The starting design is a nanobody modelled against an AraC-family transcriptional regulator from Actinomycetes. Every binding outcome described here, like every structure, comes from computation rather than experiment.

Target sequence: MWRQETGITPHQWLLTARINHARELLEVTDLGIEQIAAQSGLGTSTNLRARFRDTLGTTPSAYRRTFQETTMAGPQTRQK

Starting nanobody: QVQLVESGGGLVQPGGSLRLSCAASGSTFGISAMGWYRQAPGEQRESVASMFSSGYTYYADSVKGRFTISRDNAKNTVALQMNSLKPEDTAVYYCHALQKLGSIRTKYWGQGTQVTVSS

Here is the predicted structure of the unmutated complex.
């Protein structure tokens, strides 16, 4: 069912879900990169970085900075 | 466009409690997370608690066991119950929301509500 109908294997679907969870944690928490890798099911910061590079073309830290700078109306956000 | 309106801040003594509320209005489709940041004078803004549409919750270590976040999805409202307040919790508390519309991800902020914990 999965591969024939969608072109996505069950493994690819799970990986996509884990990456999406990691993105949310980067966007709305101050959790460290190692904690995010563990909590999203990607294991290590090394693997998280590899997945972000392969899927999004960026690093987790650079990705997070983007959301620190894209706030709509509100208090100033300081960058690290 | 999403607007966030906070309420419930104020002055309390150490050990006291406050309940913050935040309501989202406007084009609220696609809101996938709501929660709270805080910023004390001269400090960096820090994440306090967030609730995701999946039901996953996040708490900063400094507030675990004392603060509880809850959400009413029908109203797009998030609340933060703050118990056992300490002077260190003194800050402006900002509601935030993450909206996902296709590939576009936008983070919104409220105007903030002051919480002061002092004897």
């Amino acid at each position: 069912m999965w591969r024939q109908e969608t072109g996505i294997t069950p493994h690819q679907w799970l990986l996509t879900a884990r990456i999406n969870h990691a993105r949310e944690l980067l966007e709305v928490t101050d959790l460290g990169i190692e904690q995010i890798a563990a909590q999203s099911g990607l294991g290590t910061s090394t693997n998280l970085r590899a997945r972000f590079r392969d899927t999004l073309g960026t690093t987790p830290s650079a990705y997070r900075r983007t959301f620190q700078e894209t706030t709509m109306a509100g208090p100033q956000t300081r960058q690290k | 466009q999403v607007q966030l309106v906070e309420s419930g801040g104020g002055l309390v003594q150490p050990g006291g409690s406050l309940r913050l509320s935040c309501a989202a209005s406007g084009s609220t489709f696609g809101i996938s997370a709501m929660g709270w940041y805080r910023q004390a004078p001269g400090e960096q803004r820090e994440s306090v608690a967030s609730m995701f549409s999946s039901g996953y919750t996040y708490y900063a270590d400094s507030v675990k066991g004392r603060f509880t976040i809850s959400r009413d999805n029908a109203k797009n409202t998030v609340a933060l119950q703050m118990n056992s307040l300490k002077p260190e919790d003194t800050a402006v508390y900002y509601c935030h929301a993450l909206q996902k519309l296709g590939s576009i991800r936008t983070k919104y902020w409220g105007q903030g509500t002051q919480v002061t914990v002092s004897s």

Residues are numbered sequentially along each chain, not by an antibody scheme. The nanobody sits over the end of a target helix, around Glu24, Glu27 and Val28, and the loop that follows. From CDR2, Phe52 rests against target Glu24 and Val28, while Tyr56 and Tyr58 reach target Leu25 and Leu31, respectively. From CDR3, His96 and Leu98 also touch target Val28, and Lys100 and Arg105 form salt bridges with the helix's glutamates. Framework Ser47 hydrogen-bonds to the target backbone, and Trp109 meets target Thr71.

Each step mutates the reference, the best design so far, and is compared with it. Mutated residues always belong to the nanobody.

## Step 1: Tyr58 to Thr and Thr106 to Arg

Tyr58 in CDR2 lies against target Thr29 and Leu31, while Thr106 in CDR3 only grazes target Met72. The pair of mutations is predicted to be tolerated, with binding about unchanged, and the reference stays. Thr58 trades the ring's packing for a hydrogen bond to target Gln39, and Arg106 finds no lasting partner. Gains and losses may roughly cancel.

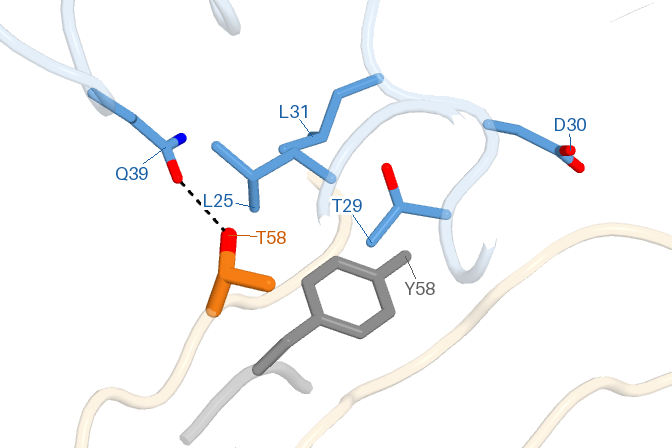
Tyr58 to Thr near target Thr29, Leu31 and Gln39, with the old side chain gray, the new one orange and target residues blue. Only one of the repeated predictions is pictured each time, with dashes for its possible hydrogen bonds; the text goes by what most predictions agree on, which may be fewer bonds.

## Step 2: Arg105 to Gln

Arg105 in CDR3 forms a salt bridge with target Glu27 and touches Phe67, but also lies close to the target's positively charged Arg23. Computed binding goes up with glutamine, and this design becomes the reference. The pose shifts: Gln105 rests against target Phe67 and Thr71 and makes a backbone hydrogen bond with Met72. Relief from repulsion by target Arg23 may outweigh the lost salt bridge, although contacts also change elsewhere.

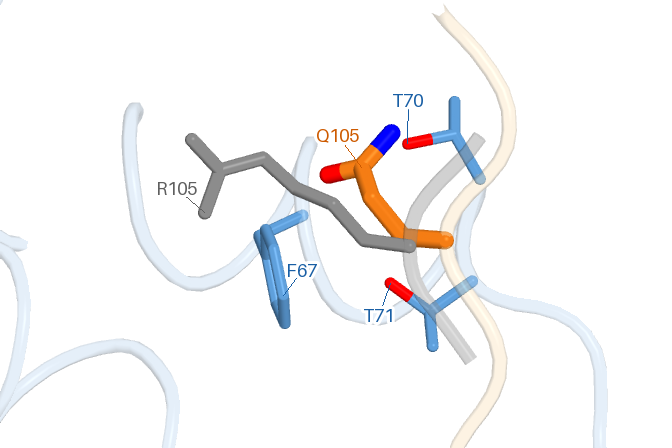
Arg105 to Gln near target Phe67, Thr70 and Thr71, with the old binder laid onto the new pose.

## Step 3: Lys107 to Ile

Lys107 in CDR3 hydrogen-bonds to the backbone of target Glu27 and touches Thr71, while its own backbone pairs with target Met72 and Gly74. Isoleucine is predicted to weaken binding and is not kept. It meets target Phe67 and Thr71, but the hydrogen bonds disappear. In this pose, the added nonpolar contact apparently does not repay their loss.

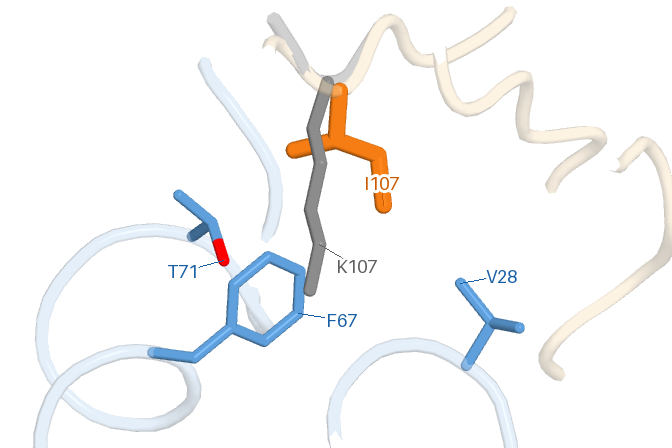
Lys107 to Ile near target Val28, Phe67 and Thr71, with the old binder laid onto the new pose.

## Step 4: Ser54 to Arg

Ser54 in CDR2 donates a hydrogen bond to target Glu24. Arginine brings a large predicted loss, and the reference stands. The variant cannot be placed reliably on the target, so no contacts explain the result. An opposite charge near a glutamate is evidently no guarantee of a useful salt bridge.

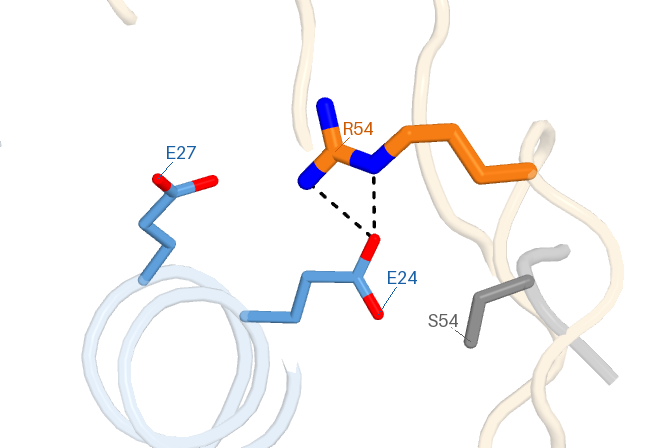
Ser54 to Arg near target Glu24 and Glu27.

## Step 5: Thr57 to Gly and Tyr108 to Trp

Thr57 in CDR2 just brushes target His21, and Tyr108 in CDR3 lies against target Gly74 and Pro75. The double mutant underperforms badly in silico and is dropped. Trp108 keeps the tyrosine's partners and Gly57 makes no stable contact, while framework Tyr37 and Arg45 lose their hold on target Asp30. Glycine might loosen CDR2, or the larger ring might displace the framework; the effects cannot be separated.

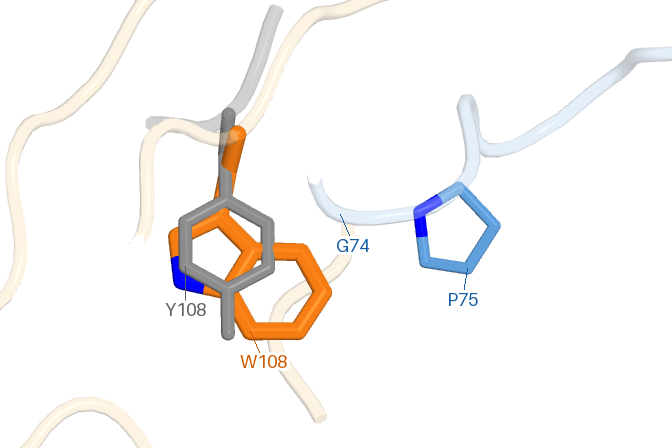
Tyr108 to Trp beside target Gly74 and Pro75.

## Step 6: Tyr108 to His

The same tyrosine, on target Gly74 and Pro75, now changes alone. Histidine is predicted to be severely damaging, so tyrosine stays. No dependable pose emerges. Aromatic rings often pack well against proline, and the smaller, more polar histidine may cover this loop less effectively.

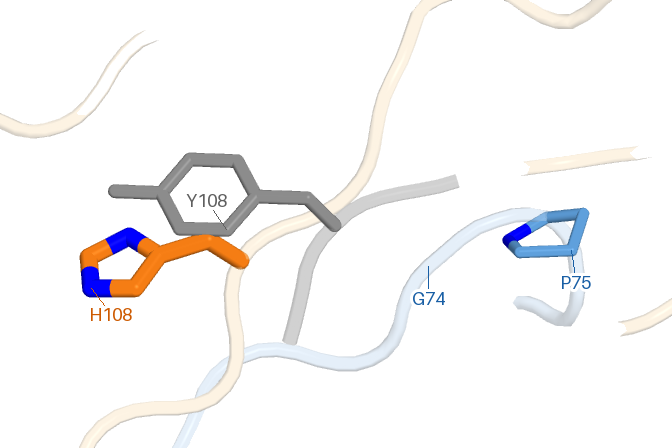
Tyr108 to His beside target Gly74 and Pro75.

## Step 7: Ala33 to Tyr

Ala33 in CDR1 touches target Val28. With tyrosine, computed binding goes down sharply, and the mutation is discarded. The placement of the variant is uncertain, but crowding is a plausible cause, since a methyl group already reaches the valine.

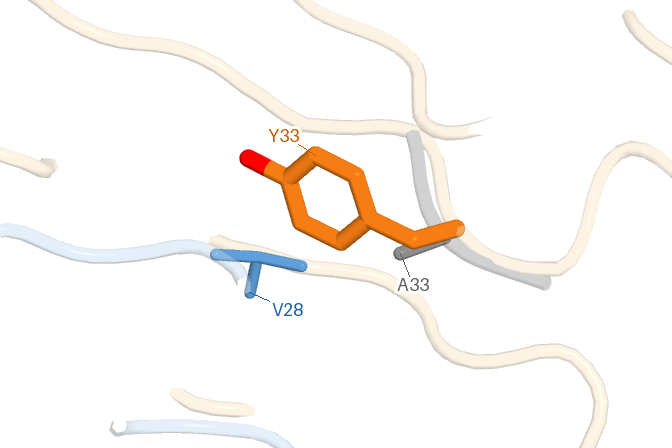
Ala33 to Tyr beside target Val28.

## Step 8: Lys107 to Arg

Lys107 links the backbones of target Glu27, Met72 and Gly74. Arginine, which preserves its charge, is predicted to weaken binding greatly and is not adopted. It retains the bond to target Glu27 and the contact with Thr71, but the pose shifts and the backbone pairing with Met72 and Gly74 is lost. Geometry appears to matter more here than charge.

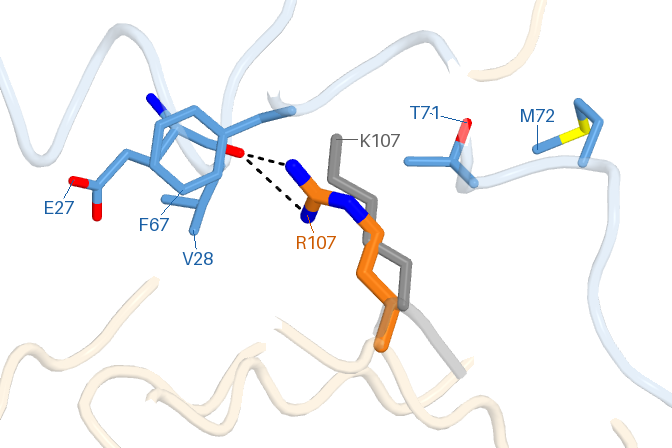
Lys107 to Arg near target Glu27, Val28, Phe67, Thr71 and Met72.

## Step 9: Phe52 to Tyr and Gln105 to Phe

Phe52 in CDR2 spans target His21, Glu24, Leu25 and Val28, and Gln105 sits against target Phe67 and Thr71. Together the mutations cause a large predicted loss, leaving the reference in place. The complex has no well-defined arrangement. A buried hydroxyl at position 52 or extra bulk at 105 could be responsible, but neither is tested alone.

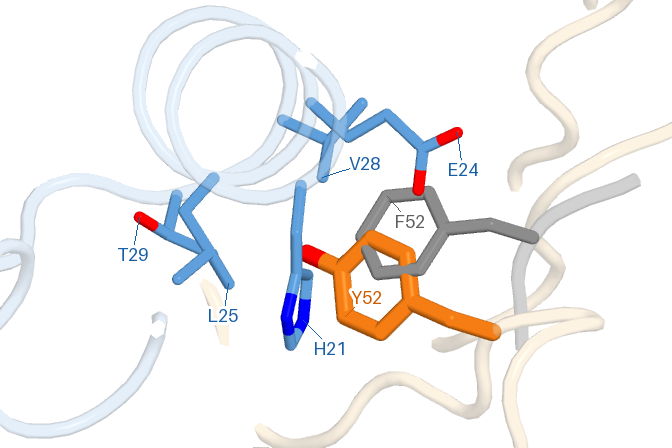
Phe52 to Tyr near target His21, Glu24, Leu25, Val28 and Thr29.

## Step 10: Phe52 to Leu and Thr57 to Asn

Phe52 covers that same stretch of target helix, while Thr57 makes only glancing contact with target His21. Computed binding goes down steeply, and neither mutation is kept. In a shifted pose, Leu52 touches target Glu24, Leu25 and Val28 but not His21, and Asn57 has no regular partner. Reduced coverage of the helix may contribute, though this pair cannot establish it.

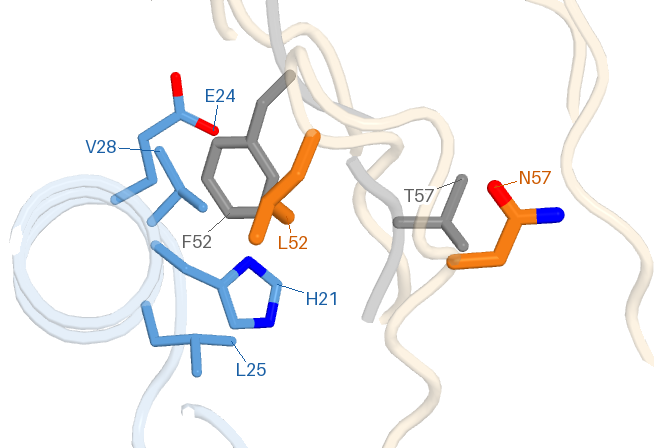
Phe52 to Leu and Thr57 to Asn near target His21, Glu24, Leu25 and Val28.

## Step 11: Phe52 to Leu

Here only the ring spanning target His21 to Val28 is replaced. The variant falls far behind in silico and is set aside, showing that leucine alone suffices for a large predicted loss. Leu52 reaches target His21, Glu24 and Leu25 but misses Val28, and new hydrogen bonds from nanobody Ser53 to target Glu24 do not compensate. Leucine seems too small to cover the whole patch.

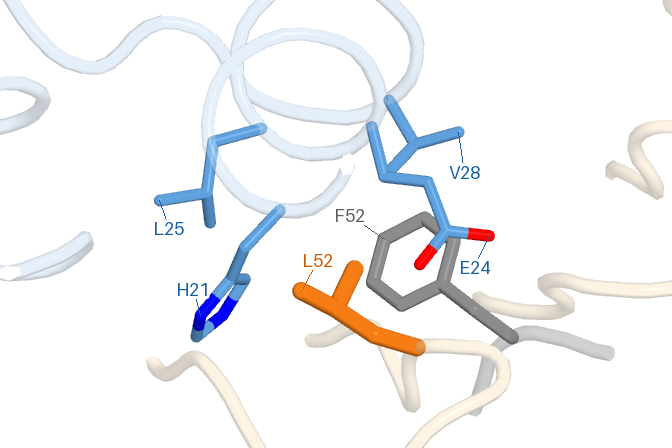
Phe52 to Leu near target His21, Glu24, Leu25 and Val28.

## Step 12: Lys107 to Tyr

Lys107 still holds the backbones of target Glu27, Met72 and Gly74. Tyrosine is predicted to be strongly damaging in this design and is not carried forward. The ring settles against target Phe67, Thr71 and Met72, but the pose moves and the lysine's hydrogen bonds vanish. As with isoleucine and arginine, nanobody Leu4 also loses its bond to target Thr77. This particular pose seems to depend on the lysine.

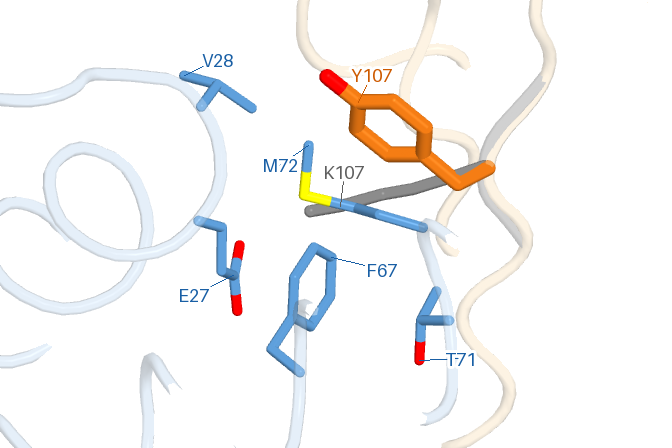
Lys107 to Tyr near target Glu27, Val28, Phe67, Thr71 and Met72, with the old binder laid onto the new pose.

## Step 13: Ser54 to Trp

Ser54 offers only its hydrogen bond to target Glu24. Tryptophan is predicted to be advantageous, and the variant becomes the reference. Trp54 still hydrogen-bonds to target Glu24 and adds packing against His21 and Leu25. The indole pairs a donor with a broad, rigid, nonpolar face, which may explain why it suits a site where arginine does not. The pose also shifts, and framework Ser47 gains bonds to the backbone of target Val28 and Asp30.

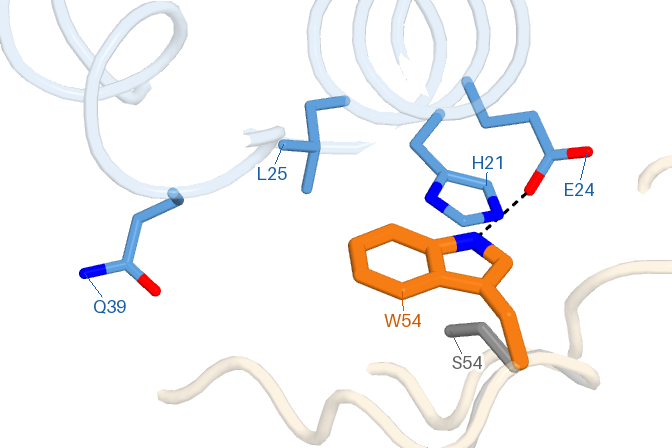
Ser54 to Trp near target His21, Glu24, Leu25 and Gln39, with the old binder laid onto the new pose.

## Step 14: Phe52 to His

In the new reference, Phe52 contacts target Glu24, Leu25, Val28 and Thr29. Histidine gives a large predicted loss and is not retained. With no trustworthy pose, the cause is uncertain, but a smaller, polar ring is probably a poor match for target leucine and valine.

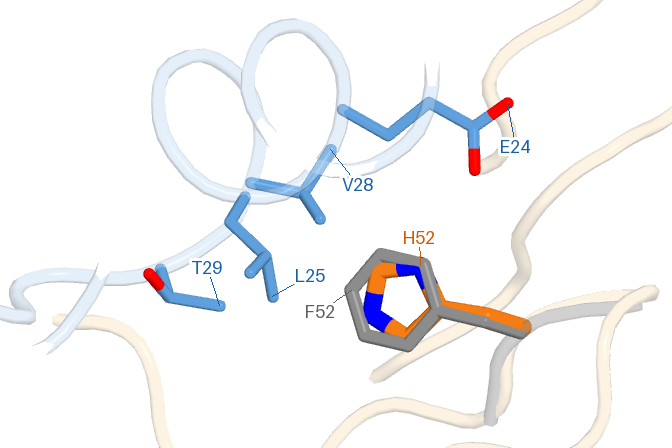
Phe52 to His near target Glu24, Leu25, Val28 and Thr29, with the variant laid onto the earlier design's pose.

## Step 15: Phe52 to Leu

Phe52, reaching from target Glu24 to Thr29, changes to leucine with Trp54 now beside it. Computed binding again goes down sharply, and phenylalanine stays. The pose shifts, and Leu52 keeps target Glu24, Leu25 and Val28 but loses Thr29. Each leucine variant leaves part of the patch uncovered, suggesting that the ring's breadth matters as well as its hydrophobicity.

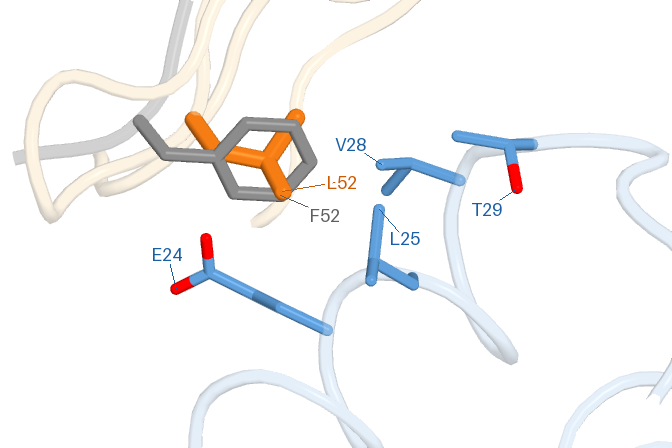
Phe52 to Leu near target Glu24, Leu25, Val28 and Thr29.

## Step 16: Thr106 to Ser and Lys107 to Tyr

Thr106 has no persistent target contact, and in the present pose Lys107 retains only its bond to the backbone of target Glu27. The pair is predicted to strengthen binding and becomes the reference. Ser106 remains out of contact, while Tyr107 nestles against target Val28, Phe67, Thr71 and Met72. Nanobody Tyr58 also gains a bond to the backbone of target Asp30.

Why does the outcome differ from step 12? The lysine's pairing with target Met72 and Gly74 is already gone, so replacing it may cost less, and the ring now reaches target Val28. Ser106 could also help the loop adjust, so tyrosine cannot take sole credit.

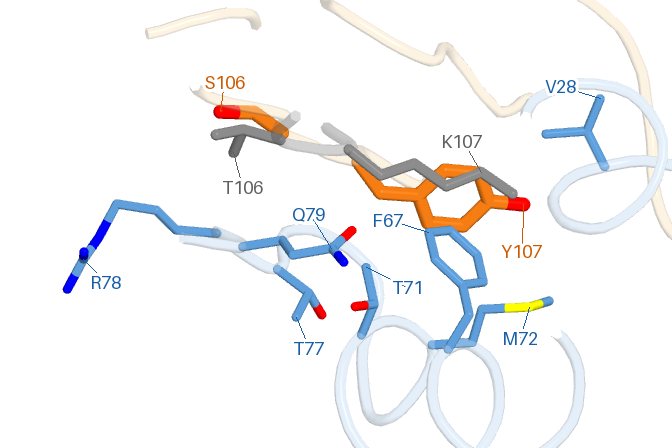
Thr106 to Ser and Lys107 to Tyr near target Val28, Phe67, Thr71, Met72 and Thr77 through Gln79.

## Step 17: Tyr56 to Trp

Tyr56 in CDR2 lies against target Leu25, Leu31 and Gln39. The tryptophan variant underperforms in silico by a wide margin and is discarded. It touches the same residues, so the contacts do not explain the loss.

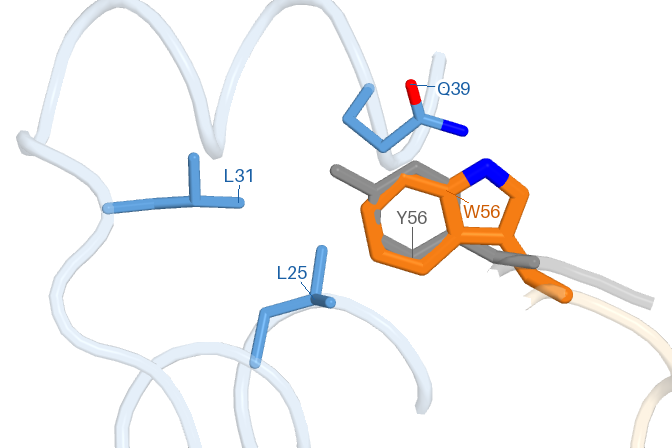
Tyr56 to Trp near target Leu25, Leu31 and Gln39.

## Step 18: Ile104 to Leu

Ile104 in CDR3 has no sustained contact with the target. Leucine is predicted to be tolerated, with essentially no change, and the reference stays. Leu104 also remains uninvolved, as might be expected for an exchange of similar side chains outside the interface.

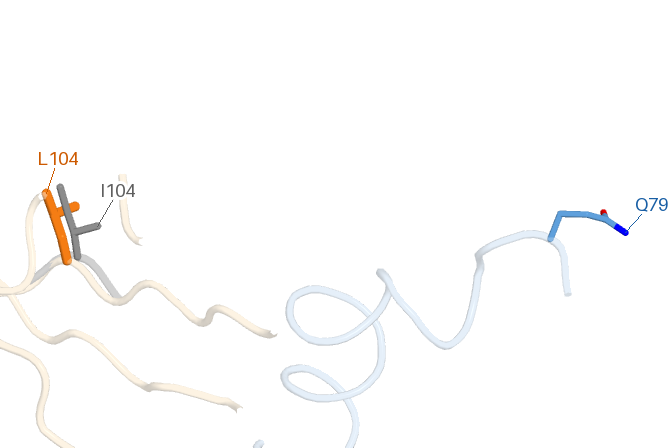
Ile104 to Leu, with target Gln79 shown.

## What this target wants

The best design is the reference from step 16, carrying Ser54 to Trp, Arg105 to Gln, Thr106 to Ser and Lys107 to Tyr. It far outperforms the start in silico, and its interface is modelled with confidence.

Final nanobody: QVQLVESGGGLVQPGGSLRLSCAASGSTFGISAMGWYRQAPGEQRESVASMFSWGYTYYADSVKGRFTISRDNAKNTVALQMNSLKPEDTAVYYCHALQKLGSIQSYYWGQGTQVTVSS

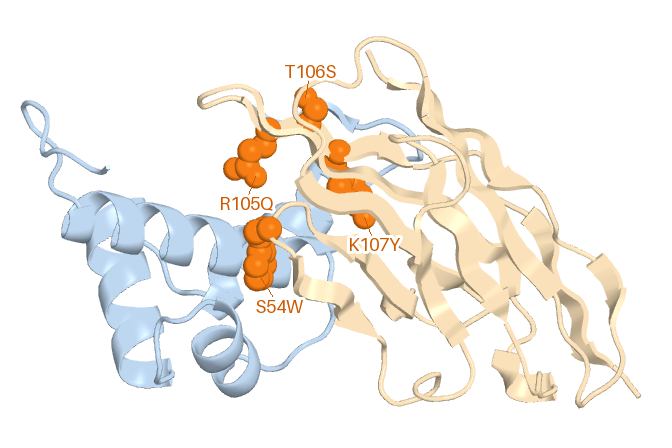
The final complex, with the target pale blue, the nanobody pale orange and side chains that differ from the start as orange spheres.

The predictions favor broad aromatic coverage of the target helix and its adjoining loop. Nanobody Phe52 covers target Leu25 and Val28, Trp54 combines packing with a hydrogen bond to target Glu24, and Tyr56 and Tyr58 extend the surface to target Leu31. Nanobody His96 and Leu98 close around target Val28, and Ser47 anchors the nearby backbone.

In CDR3, the predictions prefer neutral glutamine to arginine at position 105, which starts close to target Arg23. Tyr107 bridges target Val28 and the Phe67, Thr71 and Met72 patch, but is favored only in the design that also has Trp54 and Ser106. Framework Tyr37 and Trp109 add packing against target Met72.

The predictions argue against smaller or more polar residues at nanobody position 52, tyrosine at 33, arginine at 54 or 107, tryptophan at 56 and histidine at 108. They favor side chains that fit the current pose over those that merely add bulk or opposite charge.